# Mutating a helical minibinder against an ArsR family regulator

The target was an ArsR family transcriptional regulator from Pseudomonadota: MMDMLSEEAVRMKERVEEASAFLKSLANPDRLLVACALVDGERSVRELEDLLGIRQPGLSQQLGALREAGLVVARKAGKQVFYRLADPRVETFITTMHALFCAPQAGRGGDGDGH

The starting design was a 94-residue minibinder: SKEEWDELGAWIISRFREGAEKMSIEELEEKIKEVEKAMAFLASLKAVLAVDKAFEEEGGEEVRDMSEMLMSALEEAYKIAQELLEEKKKEAAQ

Modelled complex:
Amino acid sequence: MMDMLSEEAVRMKERVEEASAFLKSLANPDRLLVACALVDGERSVRELEDLLGIRQPGLSQQLGALREAGLVVARKAGKQVFYRLADPRVETFITTMHALFCAPQAGRGGDGDGH
Amino acid sequence: SKEEWDELGAWIISRFREGAEKMSIEELEEKIKEVEKAMAFLASLKAVLAVDKAFEEEGGEEVRDMSEMLMSALEEAYKIAQELLEEKKKEAAQ
């Protein structure tokens, strides 16, 4: 019984250390918000601006920081650039937290605009 | 900064309310369970972080501020979803 508690404590510490490194990479409000917006799939810079309301120099800076940290990847399509999450740990954490603001209209209803 | 985290939290809750108002009873029930799981996860994380003082020295304050913002938003989201669920069940119970 006590050995199980000691093993749980060790597993908790290891999870904290992994979470600490990962969370420190996300511990910027705009960066977290951008990551959350990408949970349902890739989005263009314009889509992110519309969805998040983040004014330009900040959005481009956060996308760059996420890419440099390996948390997102960029794909060019003509003159547009699309971003998607690239780290399974980010995706898992953000999916858990994304329930907060990925409303039913997001992602899944991609034809909402229609045209 | 703490102010930026508070602004993000307010934005998150505003978006959550808009989405939750459109959810069916079944969707709200599922959302409440998702929020409960997220709250339990963060509560466990906060408890462990509170005993690990080494974590606080290298960027731990920003992670703490982020986790506090997320917990507060989850608590408010839980409340909003429960209120909406109750309202929709009342309307459906004719």

The site combined two largely helical stretches of the target. One ran from V16 through L23 and K24 to P29 and L33, and the other included F93, T96, A99, L100 and F101. The binder's first and fourth helices reached both stretches, while helix 3 lay along the former and helix 2 along the latter.

All structures and binding effects described here were computed, not measured. Each variant was built on the working design, the best up to that point, and replaced it only if predicted to be better.

## 1. F41→M/A47→I

Predicted engagement of the target intensified with F41→M/A47→I. In binder helix 2, F41 had rested on target F93 alone, whereas methionine also reached T92 and T96. A flexible chain may follow this surface better than a rigid ring. Position 47 made no lasting contact before or after, though its contribution could not be separated. Both mutations entered the working design.

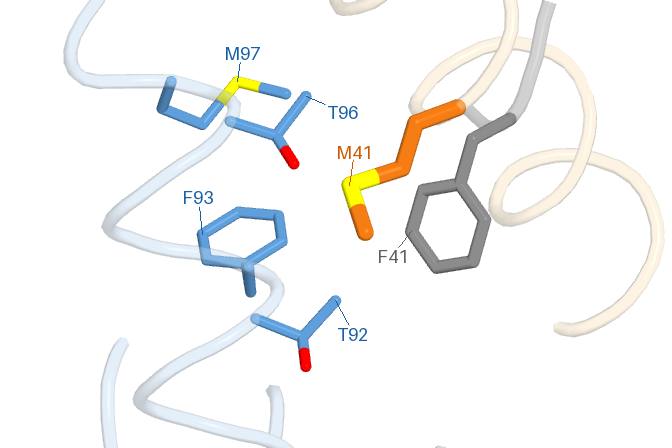
F41→M beside target T92, F93, T96 and M97, with the old side chain gray, the new one orange and target residues blue. These views use one predicted model apiece and draw its polar contacts as dashes; the text follows the consensus of the predictions, so the two can differ.

## 2. K22→E/K31→R

With K22→E/K31→R in place, the binder roughly matched the working design in the predictions. Position 22, in helix 1, stayed clear of the target. In helix 2, arginine kept lysine's hydrogen bond to the backbone of target A99 while shifting its packing from C102 to A99, so either long donor seemed adequate. Neither mutation was kept.

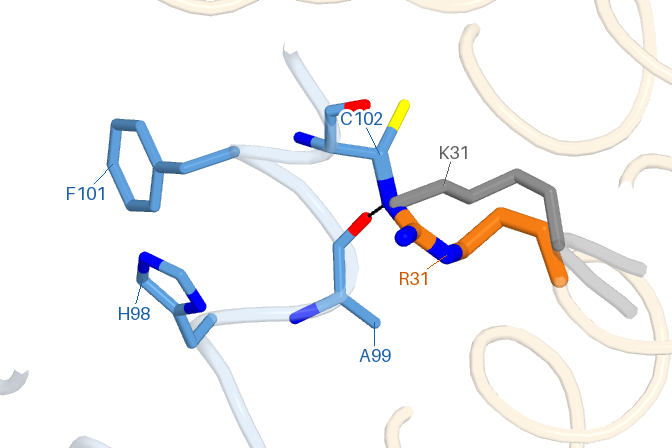
K31→R with target H98, A99, F101 and C102.

## 3. L70→M/A73→R

The computed verdict on L70→M/A73→R was strongly detrimental. In helix 4, methionine retained leucine's contacts with target F93 and M97. Alanine 73 had sat against target L100, which arginine only grazed. A long, charged chain probably suited that nonpolar spot poorly, although the methionine may have shared the blame.

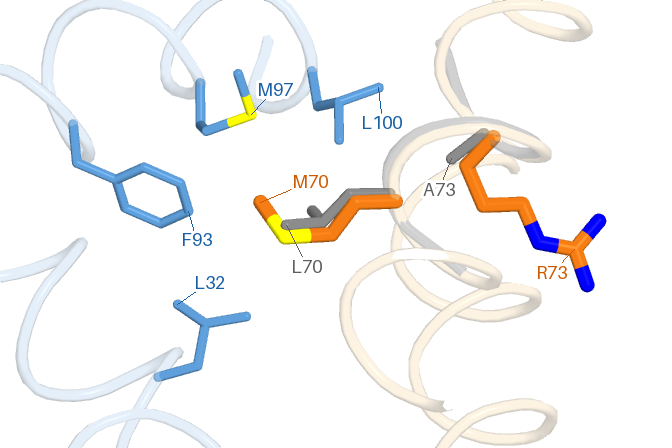
L70→M and A73→R with target L32, F93, M97 and L100.

## 4. D52→T/L74→I

Compared with the working design, D52→T/L74→I showed a loss of predicted affinity. Threonine in helix 3 still touched target V16 but lacked aspartate's hydrogen bond to S20. Isoleucine in helix 4 kept target L100 and added M97. The missing bond may have mattered, as may the introduction of β-branched residues, which helices accommodate less readily.

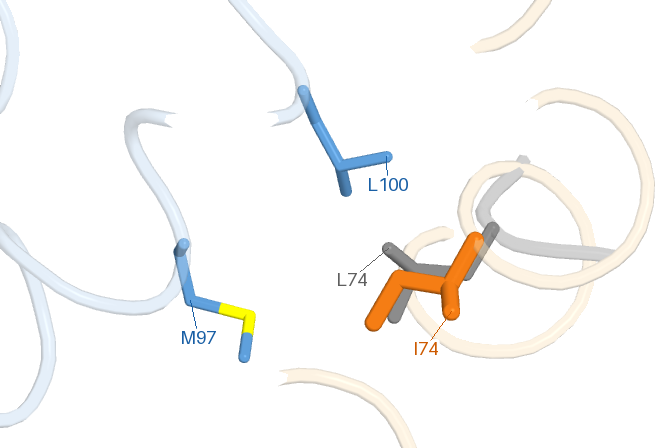
L74→I with target M97 and L100.

## 5. I12→R/L74→Y

Modelled engagement waned with I12→R/L74→Y. In helix 1, arginine preserved isoleucine's packing on target L100 and F101 and hydrogen-bonded to the L100 backbone. Tyrosine 74 reached beyond L100 to target F101 and M97, bonding to the latter's backbone. However, the binder shifted, and its L45 and M66 lost target F93 and L26, respectively. The new bonds perhaps failed to repay the cost of placing polar groups in a hydrophobic patch.

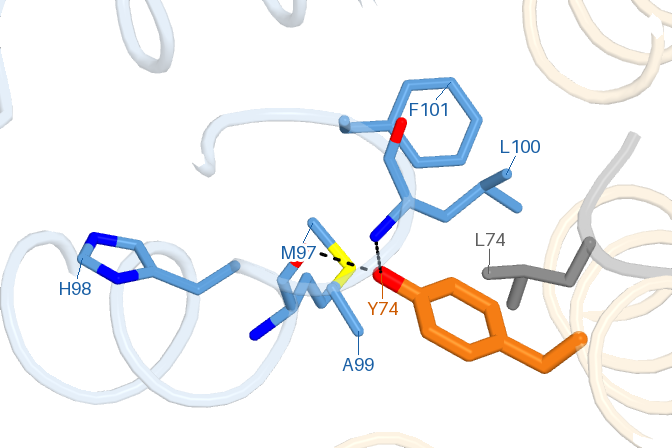
L74→Y with target M97, H98, A99, L100 and F101.

## 6. K22→E/K46→E

Carrying K22→E/K46→E, the binder was predicted to outperform the working design. K46 in helix 3 had made no stable contact, but glutamate packed against target R15 and formed a salt bridge with it. Binder L42 also gained target F93, and A50 gained A19 and S20, while V48 left V16.

Position 22 remained off the interface, and its mutation had appeared in the neutral variant 2. The charge reversal facing R15 was therefore the likelier cause, though it was not tested alone. Both mutations were carried forward.

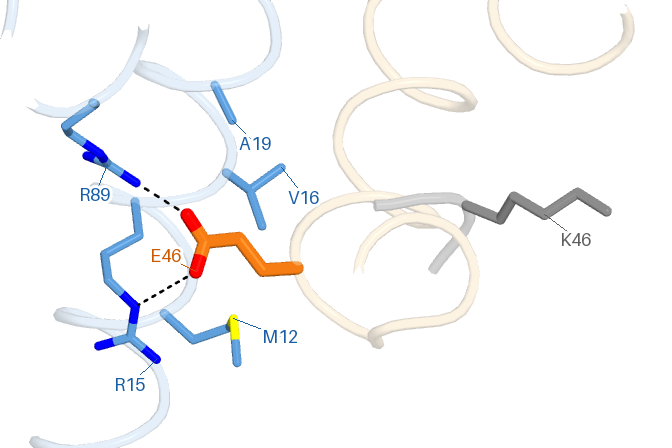
K46→E with target M12, R15, V16, A19 and R89, the old binder superposed on the new pose.

## 7. A38→F/K53→Y

The A38→F/K53→Y variant was computed to be much weaker. In helix 2, A38 had touched only target T96, while phenylalanine also met F93, M97 and L100. Tyrosine in helix 3 kept lysine's contacts with target E17 and S20 but removed a positive charge beside that glutamate. Binder I12 lost target L100, and F16 and M23 lost C102, suggesting that the ring at 38 found room at its neighbours' expense.

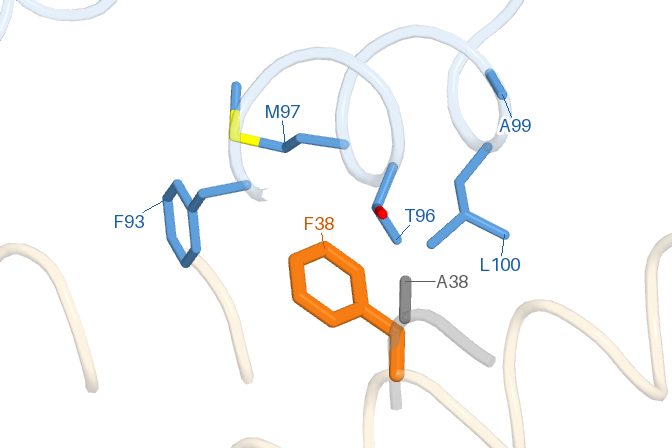
A38→F with target F93, T96, M97, A99 and L100.

## 8. W5→K/L8→Y

Relative to the working design, W5→K/L8→Y suffered a large drop in expected affinity. Near the start of helix 1, W5 had covered target A27, N28 and P29, whereas lysine merely brushed A27. Tyrosine 8 kept target P29 but gave up leucine's contact with L33. Lysine offers no broad face to lay over a loop and a proline, which plausibly explained part of the loss.

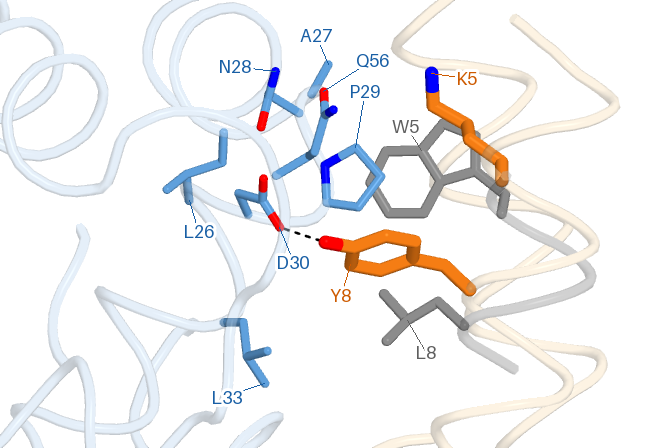
W5→K and L8→Y with target A27, N28, P29, D30 and L33.

## 9. E4→R/E34→D

Engagement of the target was predicted to decline with E4→R/E34→D. In helix 1, E4 had hardly reached target P29, but arginine packed on it and formed a salt bridge with D30. Position 34, in helix 2, only skimmed target A99 in either form. These local changes did not explain the decline. Farther away, binder L42 lost target F93 and M97, and E46 lost packing on R15.

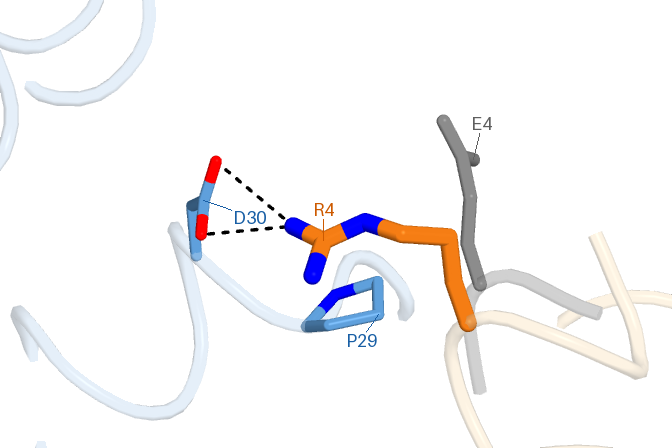
E4→R with target P29 and D30.

## 10. K31→Y/M41→D

With K31→Y/M41→D, the binder fell short of the working design in the calculations. Tyrosine maintained the hydrogen bond to the target's A99 backbone. M41 had by now settled across target F93, T96 and M97, and aspartate retained only T96. A short carboxylate seemed a poor substitute against such nonpolar neighbours, though binder F16 and M23 also lost contacts.

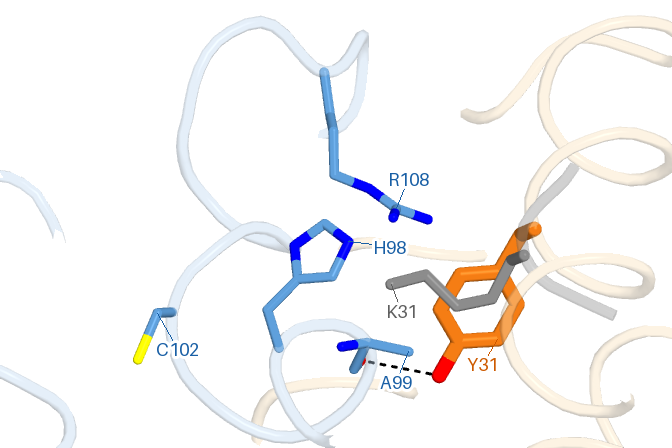
K31→Y with target H98, A99, C102 and R108.

## 11. K53→Y/A54→Y

The predicted effect of K53→Y/A54→Y was severely unfavorable. K53 had lain against target E17 and S20, while A54 packed on K24 and hydrogen-bonded to S20 through its own backbone. Neither tyrosine held a steady contact. Since tyrosine 53 had stayed in touch in variant 7, the added bulk at 54 may have prevented this close approach of helix 3.

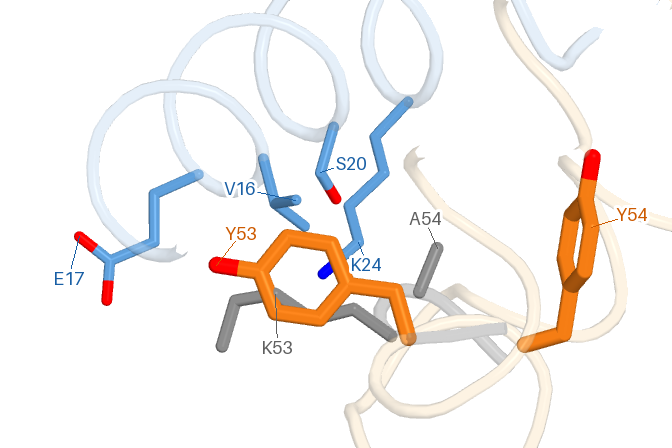
K53→Y and A54→Y with target V16, E17, S20 and K24.

## 12. K37→R/V63→I

Against the working design, K37→R/V63→I lost a great deal of modelled affinity. K37 in helix 2 had a marginal contact with target T96, which arginine lacked. V63 in helix 4 had nestled among target L23, K24 and A27, but isoleucine kept only K24. Even one extra carbon may have been too much there. Binder M41 and L42 also lost target M97.

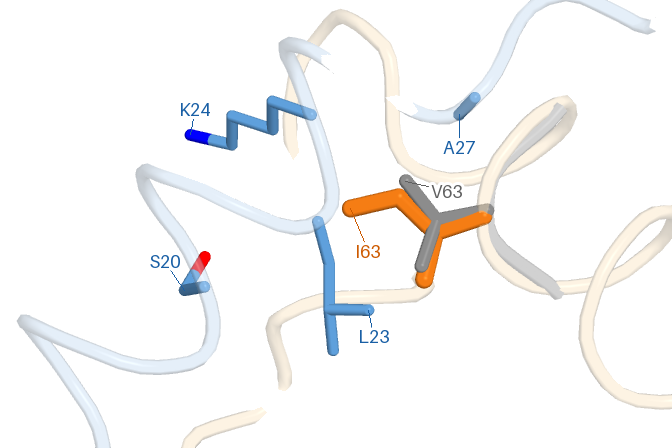
V63→I with target S20, L23, K24 and A27.

## 13. E22→M/E46→I

Computed engagement weakened with E22→M/E46→I. Position 22 again made no persistent contact. Isoleucine 46 lost both the packing and the salt bridge with target R15, and a new bridge from binder D52 to target K13 evidently did not compensate. This supported the inference that an acid at 46 was useful.

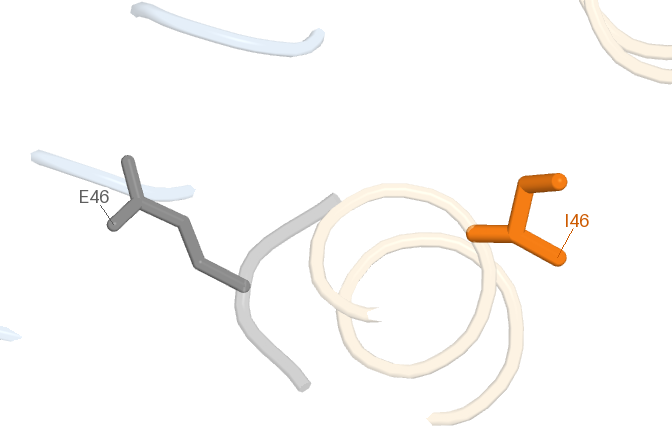
E46→I, with the old binder superposed on the new pose and no target residue near enough to draw.

## 14. L8→Q/E62→Y

With L8→Q/E62→Y in place, the binder was predicted to do far worse than the working design. L8 had packed on target P29 and L33, and E62 in helix 4 on A27. The variant could not be placed reliably, so its contacts were unknown. Glutamine may have been too polar for leucine's seat, but the tyrosine could also have contributed.

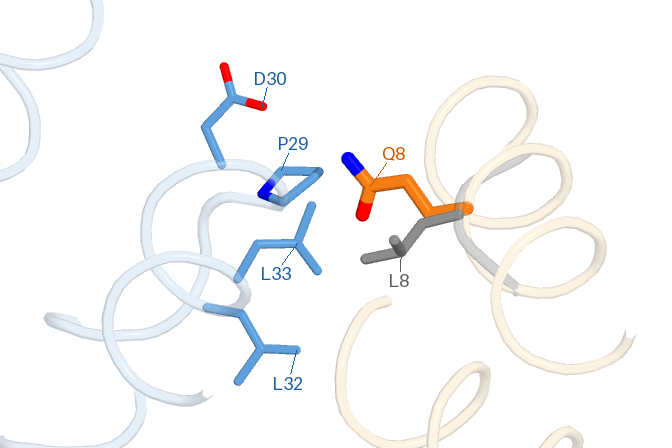
L8→Q with target P29, D30, L32 and L33, the variant overlaid on the earlier design's pose.

## 15. L70→D/A73→V

The calculations judged L70→D/A73→V highly damaging, and no trustworthy binding arrangement emerged. L70 had contacted target F93 and M97, and A73 had met L100. Aspartate would put a charge against hydrophobic side chains, and valine would add branching where a methyl group had sufficed. Either could have disrupted the packing of helix 4.

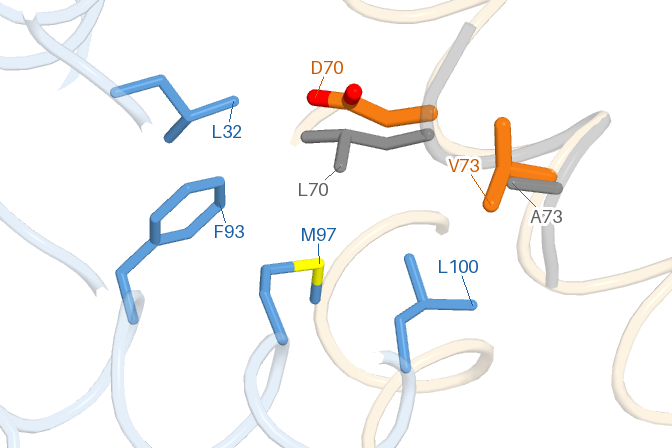
L70→D and A73→V with target L32, F93, M97 and L100, the variant overlaid on the earlier design's pose.

## 16. A38→F/L42→Y

Compared with the working design, A38→F/L42→Y showed a steep fall in predicted affinity. Phenylalanine again spread beyond target T96 to F93 and M97, while tyrosine 42 kept F93 but lost M97. Binder M41, L70 and A73 lost target M97, F93 and L100, respectively. Both variants with F38 thus fared very poorly, consistent with crowding, although neither isolated it.

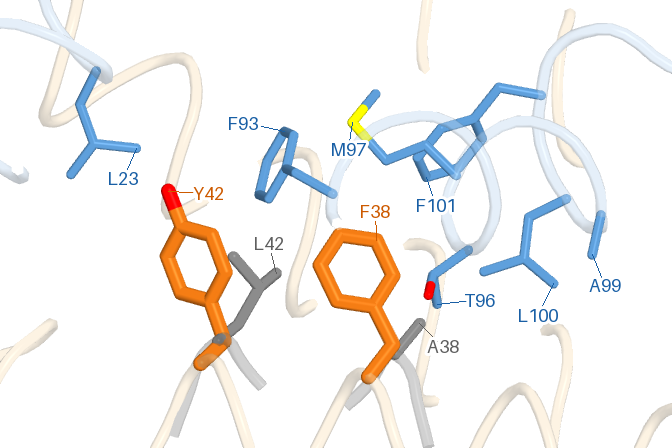
A38→F and L42→Y with target F93, T96, M97 and L100 among the surrounding residues.

## The final design

The best design was variant 6, which carried K22→E/F41→M/K46→E/A47→I. It was predicted to be far better than the start, with a confidently modelled interface.

Its sequence was: SKEEWDELGAWIISRFREGAEEMSIEELEEKIKEVEKAMAMLASLEIVLAVDKAFEEEGGEEVRDMSEMLMSALEEAYKIAQELLEEKKKEAAQ

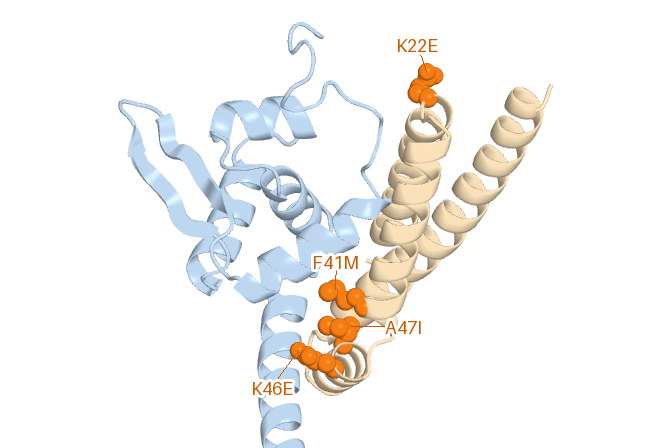
The final complex, with the target pale blue, the binder pale orange and side chains that differ from the start as orange spheres.

## What the target wants

The predictions favored closely fitted nonpolar side chains. Binder M41, L42 and L70 covered target F93 and M97, while I12, F16, A73 and L74 surrounded L100. Tryptophan at 5 and leucine at 8 suited the surface around target P29, and V63 and M66 packed against L23 and A27. Alanine was preferred at binder positions 38, 54 and 73.

Among polar contacts, the models favored an acid at binder position 46 facing target R15. A long hydrogen-bond donor at 31 served the A99 backbone, and binder E57 paired with target K24.

Because mutations came in pairs, individual preferences remain inferences. The predictions nevertheless argued against enlarging positions 38, 54, 63 or 73, and against polar or charged replacements at 5, 8, 12, 41 or 70. New contacts at a mutated position often came with losses elsewhere, so the fit of the whole interface appeared to matter more than any local gain.